Design review of a nanobody against a Bacteroidota response regulator receiver domain

The target is a response regulator receiver domain-containing protein from Bacteroidota, and the sequence may represent just one domain of it.

Target sequence: MKQKLHSILLIDDDDATNFINSFLLKQLDITEQITIKDNAAAALDFLQTGIQEMQIPDLIFLDINMPGMNGWEFLEQFQARFSTRKLHTVIVMLTTSANPDDAEKAATYPEIAAFKTKPLDKTKISEILRLHFPQLFREAV

The binder is a nanobody (VHH) of 113 residues.

Starting design: QVQLQESGGGLVQPGGSLRLSCAASGTSISGHVMGWYRQAPGKERELVASILSDGDTPYAESVEGRFTISRDNVKNTLYLQMNSLKPEDTAMYYCRDLNTDSWGQGTQVTVSS

Folding the sequences together gives this model.
């Protein structure tokens, strides 16, 4: 029996990406809850409510390229509103391989635990989980 | 330059079948995450089927059991076999390569009696 995360938040305006990532996460069976927000503002509101109710995601997958508020602007609002030192949420930023400057920019944000190219697969997700949530891979009684 | 070209759309009666093709050039689609979308008039584009890097094929509930996605790595072509077609399947169908973030131009499927 293996431990599970409480919740994972997917922030991406691309319905196909959200569908595929939900499918992968369900197959890995590593979280009790998956929440999808298709824009950054809705995700910030969800997090604001979650902090007030002590229901904070363990892991966020955040897309860079979203209309309106993009992933970088989300991170700035996240930092301004929610101070990362009070939250233990792991943020993984997702990008296409088309802009190498995004990797350099991501390195300037201490809130970003990892930077991965889309699409995700089970290998990429497992690498993130082994590094940031090693308890998921311990044998349970 | 990555290019995706759909074909195989057309007019078909309810209960009929069509096979869509998406020929890729400028990249190999082997091991890529690929998808078929559709967009009916006045509606948002929706994913109906995808094929993942490990070969798993998740489907939207509305088409599961009726549609089959597959690929031929030698021909570098993605397919959508559509069986038991219904009028609500009428839409423009698009192929997408999620690894390159590339879209095709679409092929029209019309299901009417």
């Amino acid at each position: 029996m293996k431990q599970k995360l409480h919740s994972i938040l997917l922030i991406d305006d691309d319905d196909a990406t959200n569908f595929i990532n939900s499918f992968l996460l369900k197959q890995l069976d590593i979280t009790e809850q998956i929440t999808i927000k298709d824009n950054a503002a809705a995700a910030l509101d969800f997090l604001q409510t979650g902090i007030q109710e002590m229901q904070i995601p363990d892991l966020i997958f955040l897309d860079i390229n979203m209309p309106g508020m993009n992933g970088w602007e989300f991170l700035e609002q996240f930092q301004a509103r929610f101070s990362t030192r009070k939250l233990h949420t792991v943020i993984v930023m997702l990008t296409t391989s088309a802009n190498p400057d995004d990797a350099e920019k991501a390195a300037t944000y201490p809130e970003i635990a990892a930077f991965k190219t889309k699409p995700l697969d089970k290998t990429k997700i497992s690498e993130i989980l082994r590094l940031h949530f090693p308890q998921l891979f311990r044998e349970a009684v | 330059q990555v290019q995706l070209q759909e074909s195989g759309g057309g007019l078909v009666q309810p209960g009929g079948s069509l096979r869509l093709s998406c020929a890729a050039s400028g990249t190999s689609i082997s091991g890529h995450v690929m998808g078929w979308y559709r967009q009916a008039p006045g509606k948002e584009r929706e994913l109906v089927a995808s094929i993942l890097s490990d070969g798993d094929t998740p489907y939207a509930e509305s088409v599961e059991g009726r549609f089959t996605i597959s690929r031929d790595n030698v021909k570098n072509t993605l397919y959508l076999q559509m069986n038991s077609l219904k009028p609500e399947d009428t839409a423009m169908y698009y192929c997408r390569d999620l690894n390159t973030d590339s879209w095709g131009q679409g092929t029209q499927v019309t299901v009417s009696s």

Residues are numbered sequentially along each chain, without an antibody numbering scheme. The site on the target centers on a helical stretch bearing Ala16, Phe19, Ile20, Phe23 and Leu24, with acidic Asp14 and Asp15 at one end and Gln27 at the other. Beside it lie Pro119, Asp121, Lys122 and Thr123. All structures and effects on binding described here are computed, not measured.

Candidate 1. The change is Arg96→Tyr in the binder's CDR3, where the arginine forms a salt bridge with the target's Asp14. Against the starting design, this is computed to be strongly unfavorable. The complex is no longer modelled with confidence, so new contacts cannot be read. Tyrosine has no positive charge to offer Asp14, which suggests that the salt bridge helps anchor the nanobody.

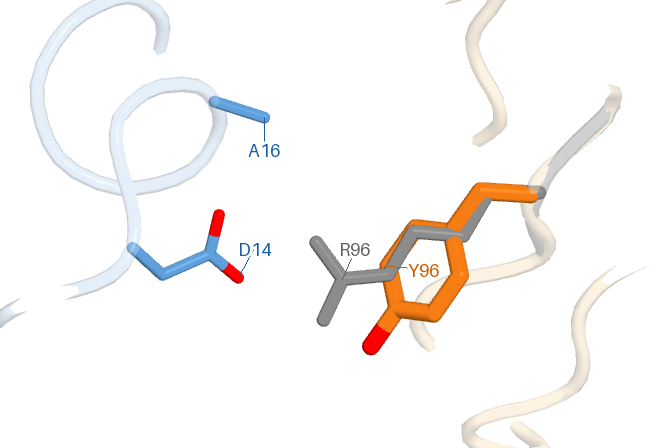
Arg96→Tyr laid onto the earlier design's pose near target Asp14 and Ala16, with the old side chain gray, the new one orange and target residues blue. These views use one predicted model apiece and draw its polar contacts as dashes; the text follows the consensus of the predictions, so the two can differ.

Candidate 2. Pro58→Ile alters a CDR2 residue that rests against the target's Phe19 and Phe23. The result is computed to be unfavorable. Isoleucine keeps both contacts and adds target Ile20, but binder Leu52 loses Leu24 and binder Asp56 loses Phe23. Proline's ring restricts the backbone and may hold its neighbors in place.

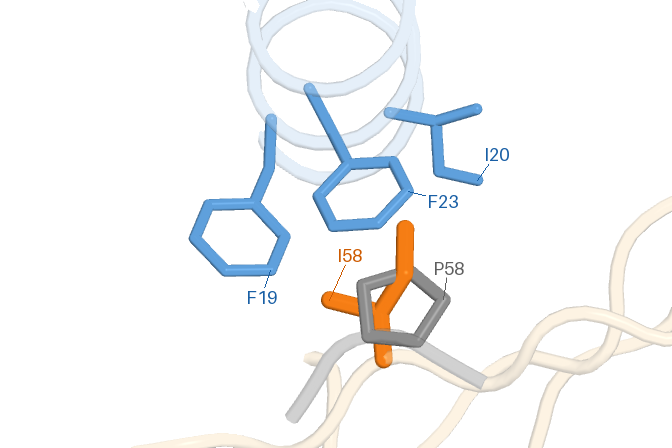
Pro58→Ile with target Phe19, Ile20 and Phe23.

Candidate 3. Two CDR2 changes come together, Ser53→Arg and Tyr59→Asp. The serine only grazes target Asp121, and the tyrosine only grazes Phe19. The pair is computed to be about neutral, and the starting design stays. Both new residues remain at the margin, and the arginine forms no salt bridge with Asp121. Either both changes matter little here or their effects cancel.

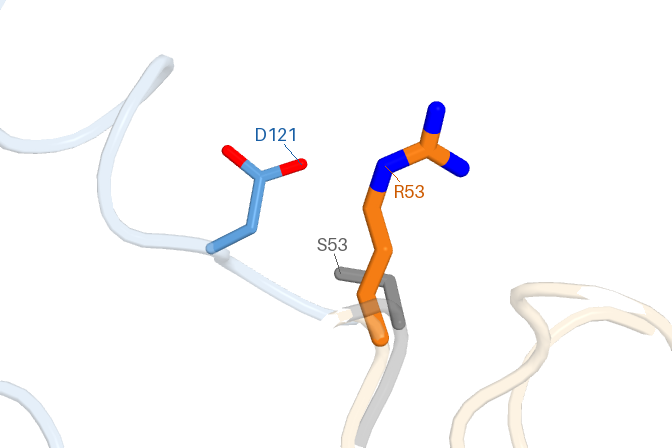
Ser53→Arg with target Asp121.

Candidate 4. Pro58→Phe is combined with Tyr59→Ile, replacing the binder's contact with target Phe19 and Phe23 and the neighbor that brushes Phe19. Together they are computed to be strongly unfavorable. No reliable placement of the nanobody emerges. Losing proline's rigidity could contribute, but the two effects cannot be separated.

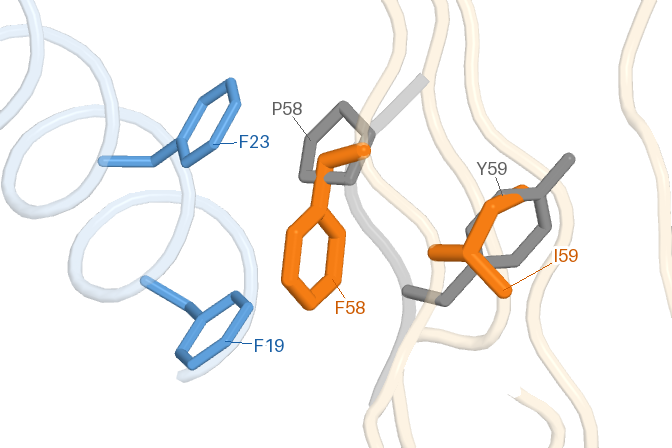
Pro58→Phe and Tyr59→Ile with target Phe19 and Phe23.

Candidate 5. In CDR3, Asn99→Met replaces a residue lying against the target's Pro119. It is computed to be unfavorable by a wide margin. Methionine still meets Pro119, so the contacts do not explain the drop. The short, polar asparagine may support the shape of the loop.

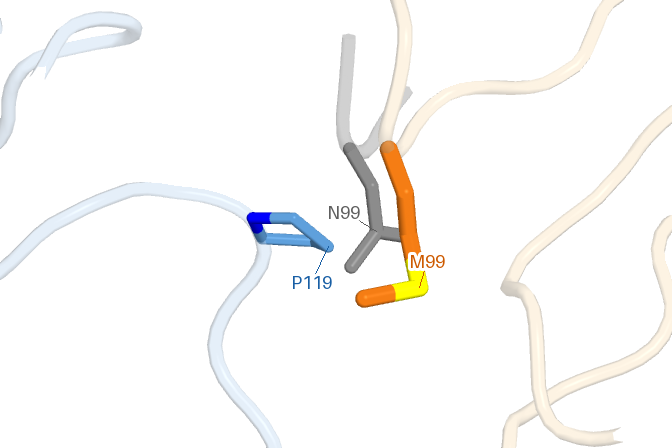
Asn99→Met with target Pro119.

Candidate 6. This candidate joins Tyr59→Gln, at the edge of target Phe19, with Asn99→Phe, beside target Pro119. The combination is computed to be strongly unfavorable, and the binding arrangement becomes uncertain. That fits the idea that position 99 takes larger hydrophobic residues poorly, although the glutamine may share responsibility.

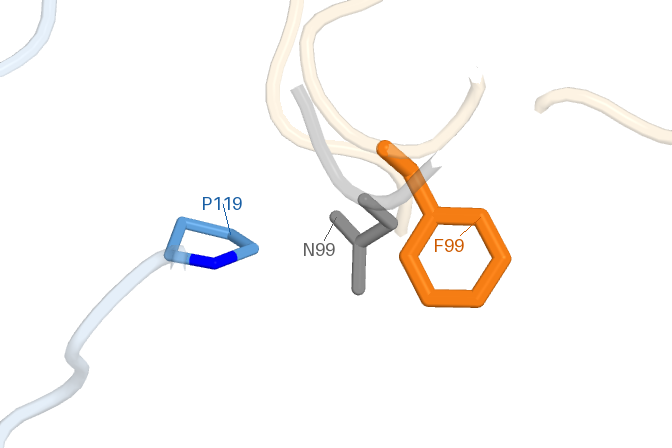
Asn99→Phe with target Pro119.

Candidate 7. The changes are Pro58→Met in CDR2 and Leu98→Ile in CDR3. The proline touches target Phe19 and Phe23, while the leucine touches Pro119. Again the effect is computed to be strongly unfavorable, with no dependable model of the complex. A flexible methionine may fail to brace CDR2, but its share of the loss is unknown.

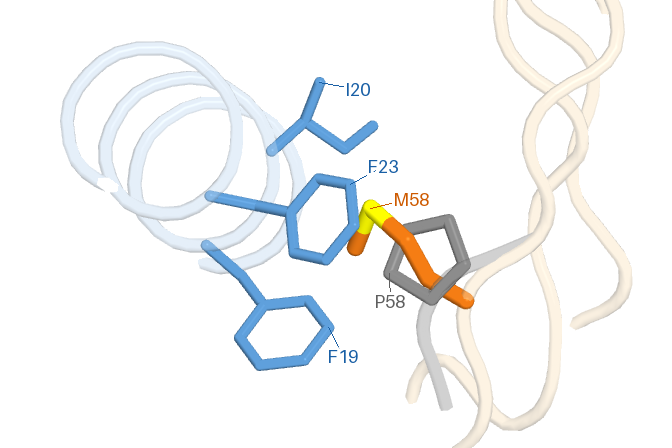
Pro58→Met with target Phe19, Ile20 and Phe23.

Candidate 8. Pro58→Ala puts a small side chain where proline meets the target's Phe19 and Phe23. This is computed to be unfavorable. Alanine reaches both rings, yet binder Asp56 loses Phe23, as it does with isoleucine at 58. Since smaller and larger replacements both fall short, backbone shape is a likelier explanation than size.

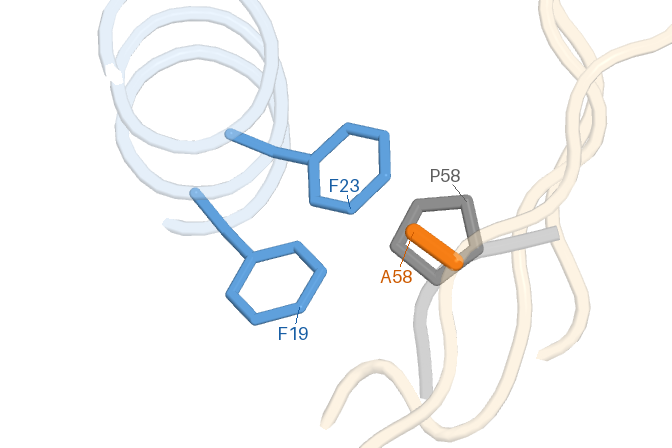
Pro58→Ala with target Phe19 and Phe23.

Candidate 9. Val33→Ile lengthens a CDR1 side chain that sits against target Pro119. The change is computed to be unfavorable, leaving the starting design as the best so far. Isoleucine keeps that contact and gains none. Space may be tight here, though the contacts alone give no reason.

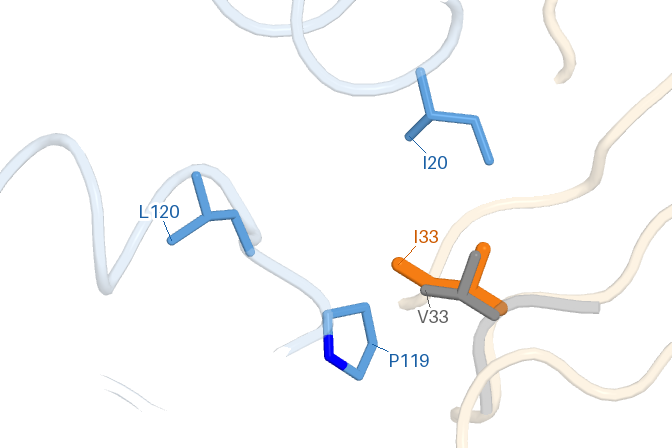
Val33→Ile with target Ile20, Pro119 and Leu120.

Candidate 10. Ser50→Gly and Leu52→Thr both shrink CDR2 side chains. The serine touches target Ile20, and the leucine covers Ile20, Phe23 and Leu24. The pair is computed to be favorable, and both changes are carried forward. Gly50 hardly reaches Ile20, and Thr52 keeps only Phe23 and Leu24. Elsewhere, binder Val33 gains Ile20 and binder Leu98 gains Ala16. Removing bulk may let the helix settle toward CDR1 and CDR3, but neither change can be credited alone.

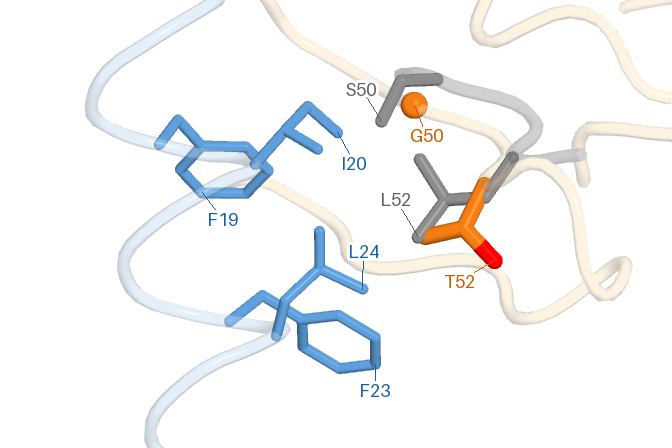
Leu52→Thr and Ser50→Gly with target Phe19, Ile20, Phe23 and Leu24.

Candidate 11. Gly50→Phe places an aromatic ring where the binder now has only a glancing contact with target Ile20. Compared with candidate 10, it is computed to be favorable and becomes the best design so far. The ring lies against Ala16 and Ile20, while framework Tyr37 gains contact with target Asp15 and binder Asp54 with Lys122. Phenylalanine probably fills a hydrophobic gap over the helix, where the small Ala16 leaves room.

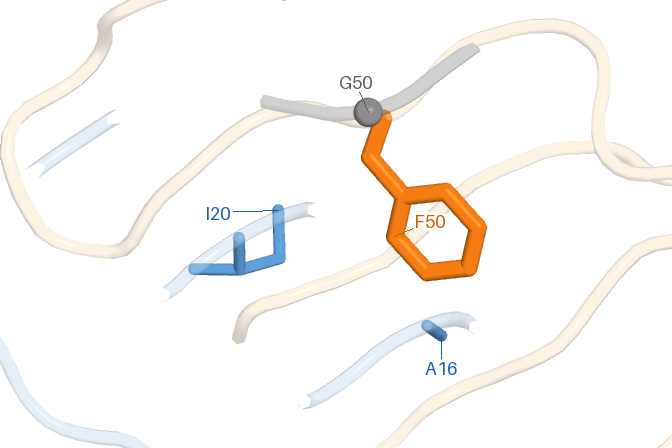
Gly50→Phe with target Ala16 and Ile20.

Candidate 12. Tyr59→Glu changes the CDR2 residue that skims target Phe19. Relative to candidate 11, it is computed to be strongly unfavorable. Glutamate is just as peripheral, but binder Phe50 trades Ala16 for Phe23, and Tyr37 loses its hydrogen bond and packing with Asp15. The effect appears to be an indirect shift of the interface. Charge alone is a doubtful explanation, because aspartate here, alongside Ser53→Arg, is tolerated in the starting design.

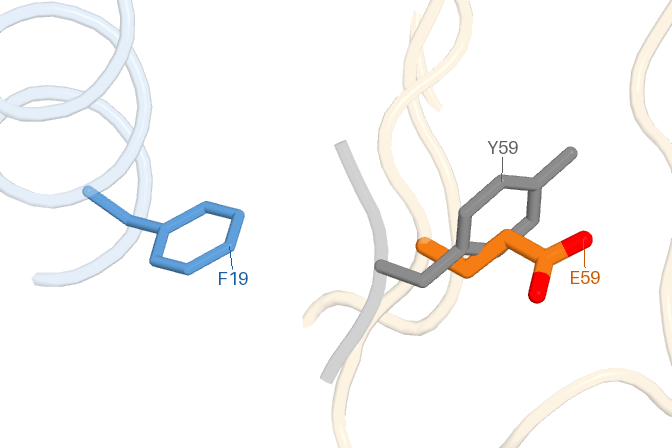
Tyr59→Glu with target Phe19.

Candidate 13. Phe50→Leu is paired with Tyr59→Thr. The phenylalanine covers target Ala16 and Ile20, and the tyrosine lightly touches Phe19. The outcome is computed to be strongly unfavorable. Leu50 meets Phe19 and Ile20 but not Ala16, and Thr59 stays marginal. Binder Val33 loses Ile20, and Tyr37 again lets go of Asp15. Candidate 12 shows a similar shift from changing position 59 alone, so leucine may not be the cause.

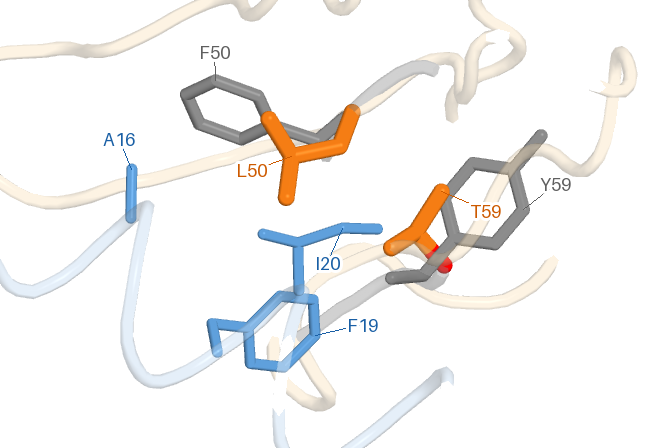
Phe50→Leu and Tyr59→Thr with target Ala16, Phe19 and Ile20.

Candidate 14. Leu98→Val shortens the CDR3 residue that now rests on target Ala16. The effect is computed to be roughly neutral, and leucine is retained. Valine makes only faint contact with Asp14 and Ala16, suggesting that leucine's packing here contributes little.

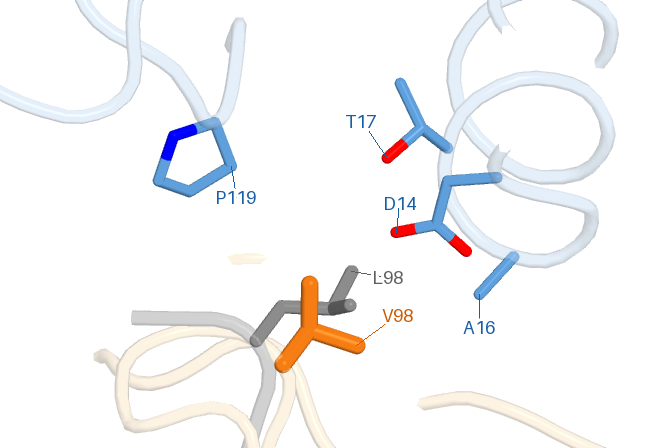
Leu98→Val with target Asp14, Ala16, Thr17 and Pro119.

Candidate 15. Gly31→Asn, at a CDR1 position without steady target contact, accompanies Leu98→Phe, next to target Ala16. These changes are computed to be strongly unfavorable. Asn31 stays clear of the target, while Phe98 reaches Ala16, Ile20 and Pro119. Binder Phe50 picks up Phe23, but in the framework Tyr37 loses Asp15 and Leu47 loses Phe19. The new ring may wedge the helix away from the framework, although replacing glycine could also distort CDR1.

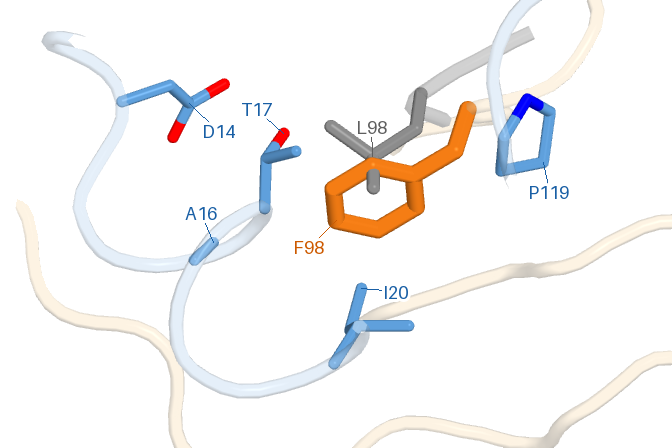
Leu98→Phe with target Asp14, Ala16, Thr17, Ile20 and Pro119.

Candidate 16. Val33→Thr swaps a methyl group for a hydroxyl on the CDR1 residue touching target Ile20 and Pro119. Against candidate 11, this is computed to be favorable, and it is kept. Threonine holds Pro119 but gives up Ile20. In CDR2, Ser53 gains a hydrogen bond to target Asp121, Asp54 shifts its packing from Lys122 to Asp121, and Asp56 gains Leu24, while Thr52 loses Phe23. A compact, more polar residue may let CDR2 settle against the Asp121 loop, consistent with the poorer result for isoleucine.

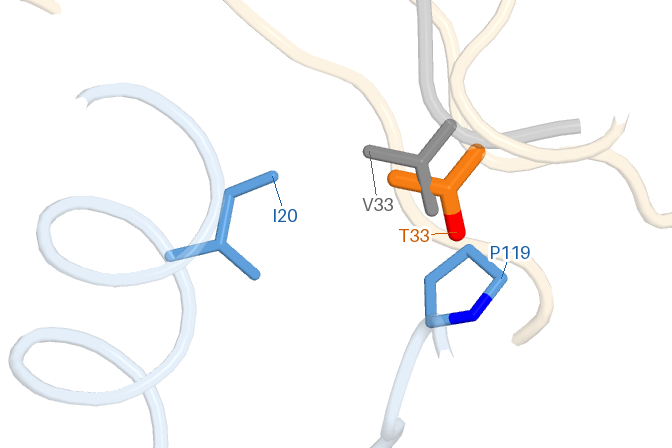
Val33→Thr with target Ile20 and Pro119.

Candidate 16 is the best design overall, differing from the start by Val33→Thr, Ser50→Phe and Leu52→Thr. It is computed to be much more favorable than the starting design, and its interface is predicted with confidence.

Final design: QVQLQESGGGLVQPGGSLRLSCAASGTSISGHTMGWYRQAPGKERELVAFITSDGDTPYAESVEGRFTISRDNVKNTLYLQMNSLKPEDTAMYYCRDLNTDSWGQGTQVTVSS

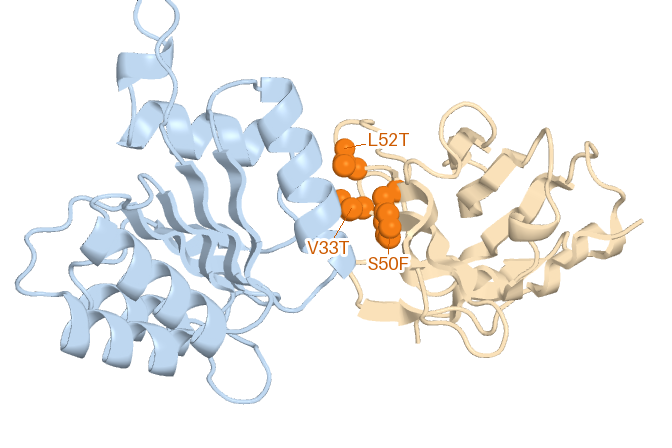
The whole final complex, with the target pale blue, the binder pale orange and side chains that differ from the start as orange spheres.

For this target, the predictions favor hydrophobic cover of the helix. Binder Phe50 spans Ala16, Phe19 and Ile20, Leu47 meets Asp15, Ala16 and Phe19, and a rigid Pro58 lies against Phe19 and Phe23. At the acidic end, they favor a positive Arg96 opposite Asp14 and preserving Tyr37's hydrogen bond to Asp15. Beside target Pro119, compact polar residues do best, namely Thr33 and Asn99. In the final model, binder Ser53 hydrogen bonds to Asp121, Asp56 forms a salt bridge with Lys122, and Asp54 hydrogen bonds to the backbone of Lys122 and Thr123, despite the like charge of nearby Asp121.

The predictions argue against replacing Pro58, removing the charge at 96, or adding hydrophobic bulk at 33 or 99. Position 98 accepts leucine or valine, while an aromatic ring there is suspect. Tyr59 is safest left in place despite its slight contact. Extra contacts at one position are a poor guide when they come with the loss of neighboring ones, particularly Tyr37's hold on Asp15.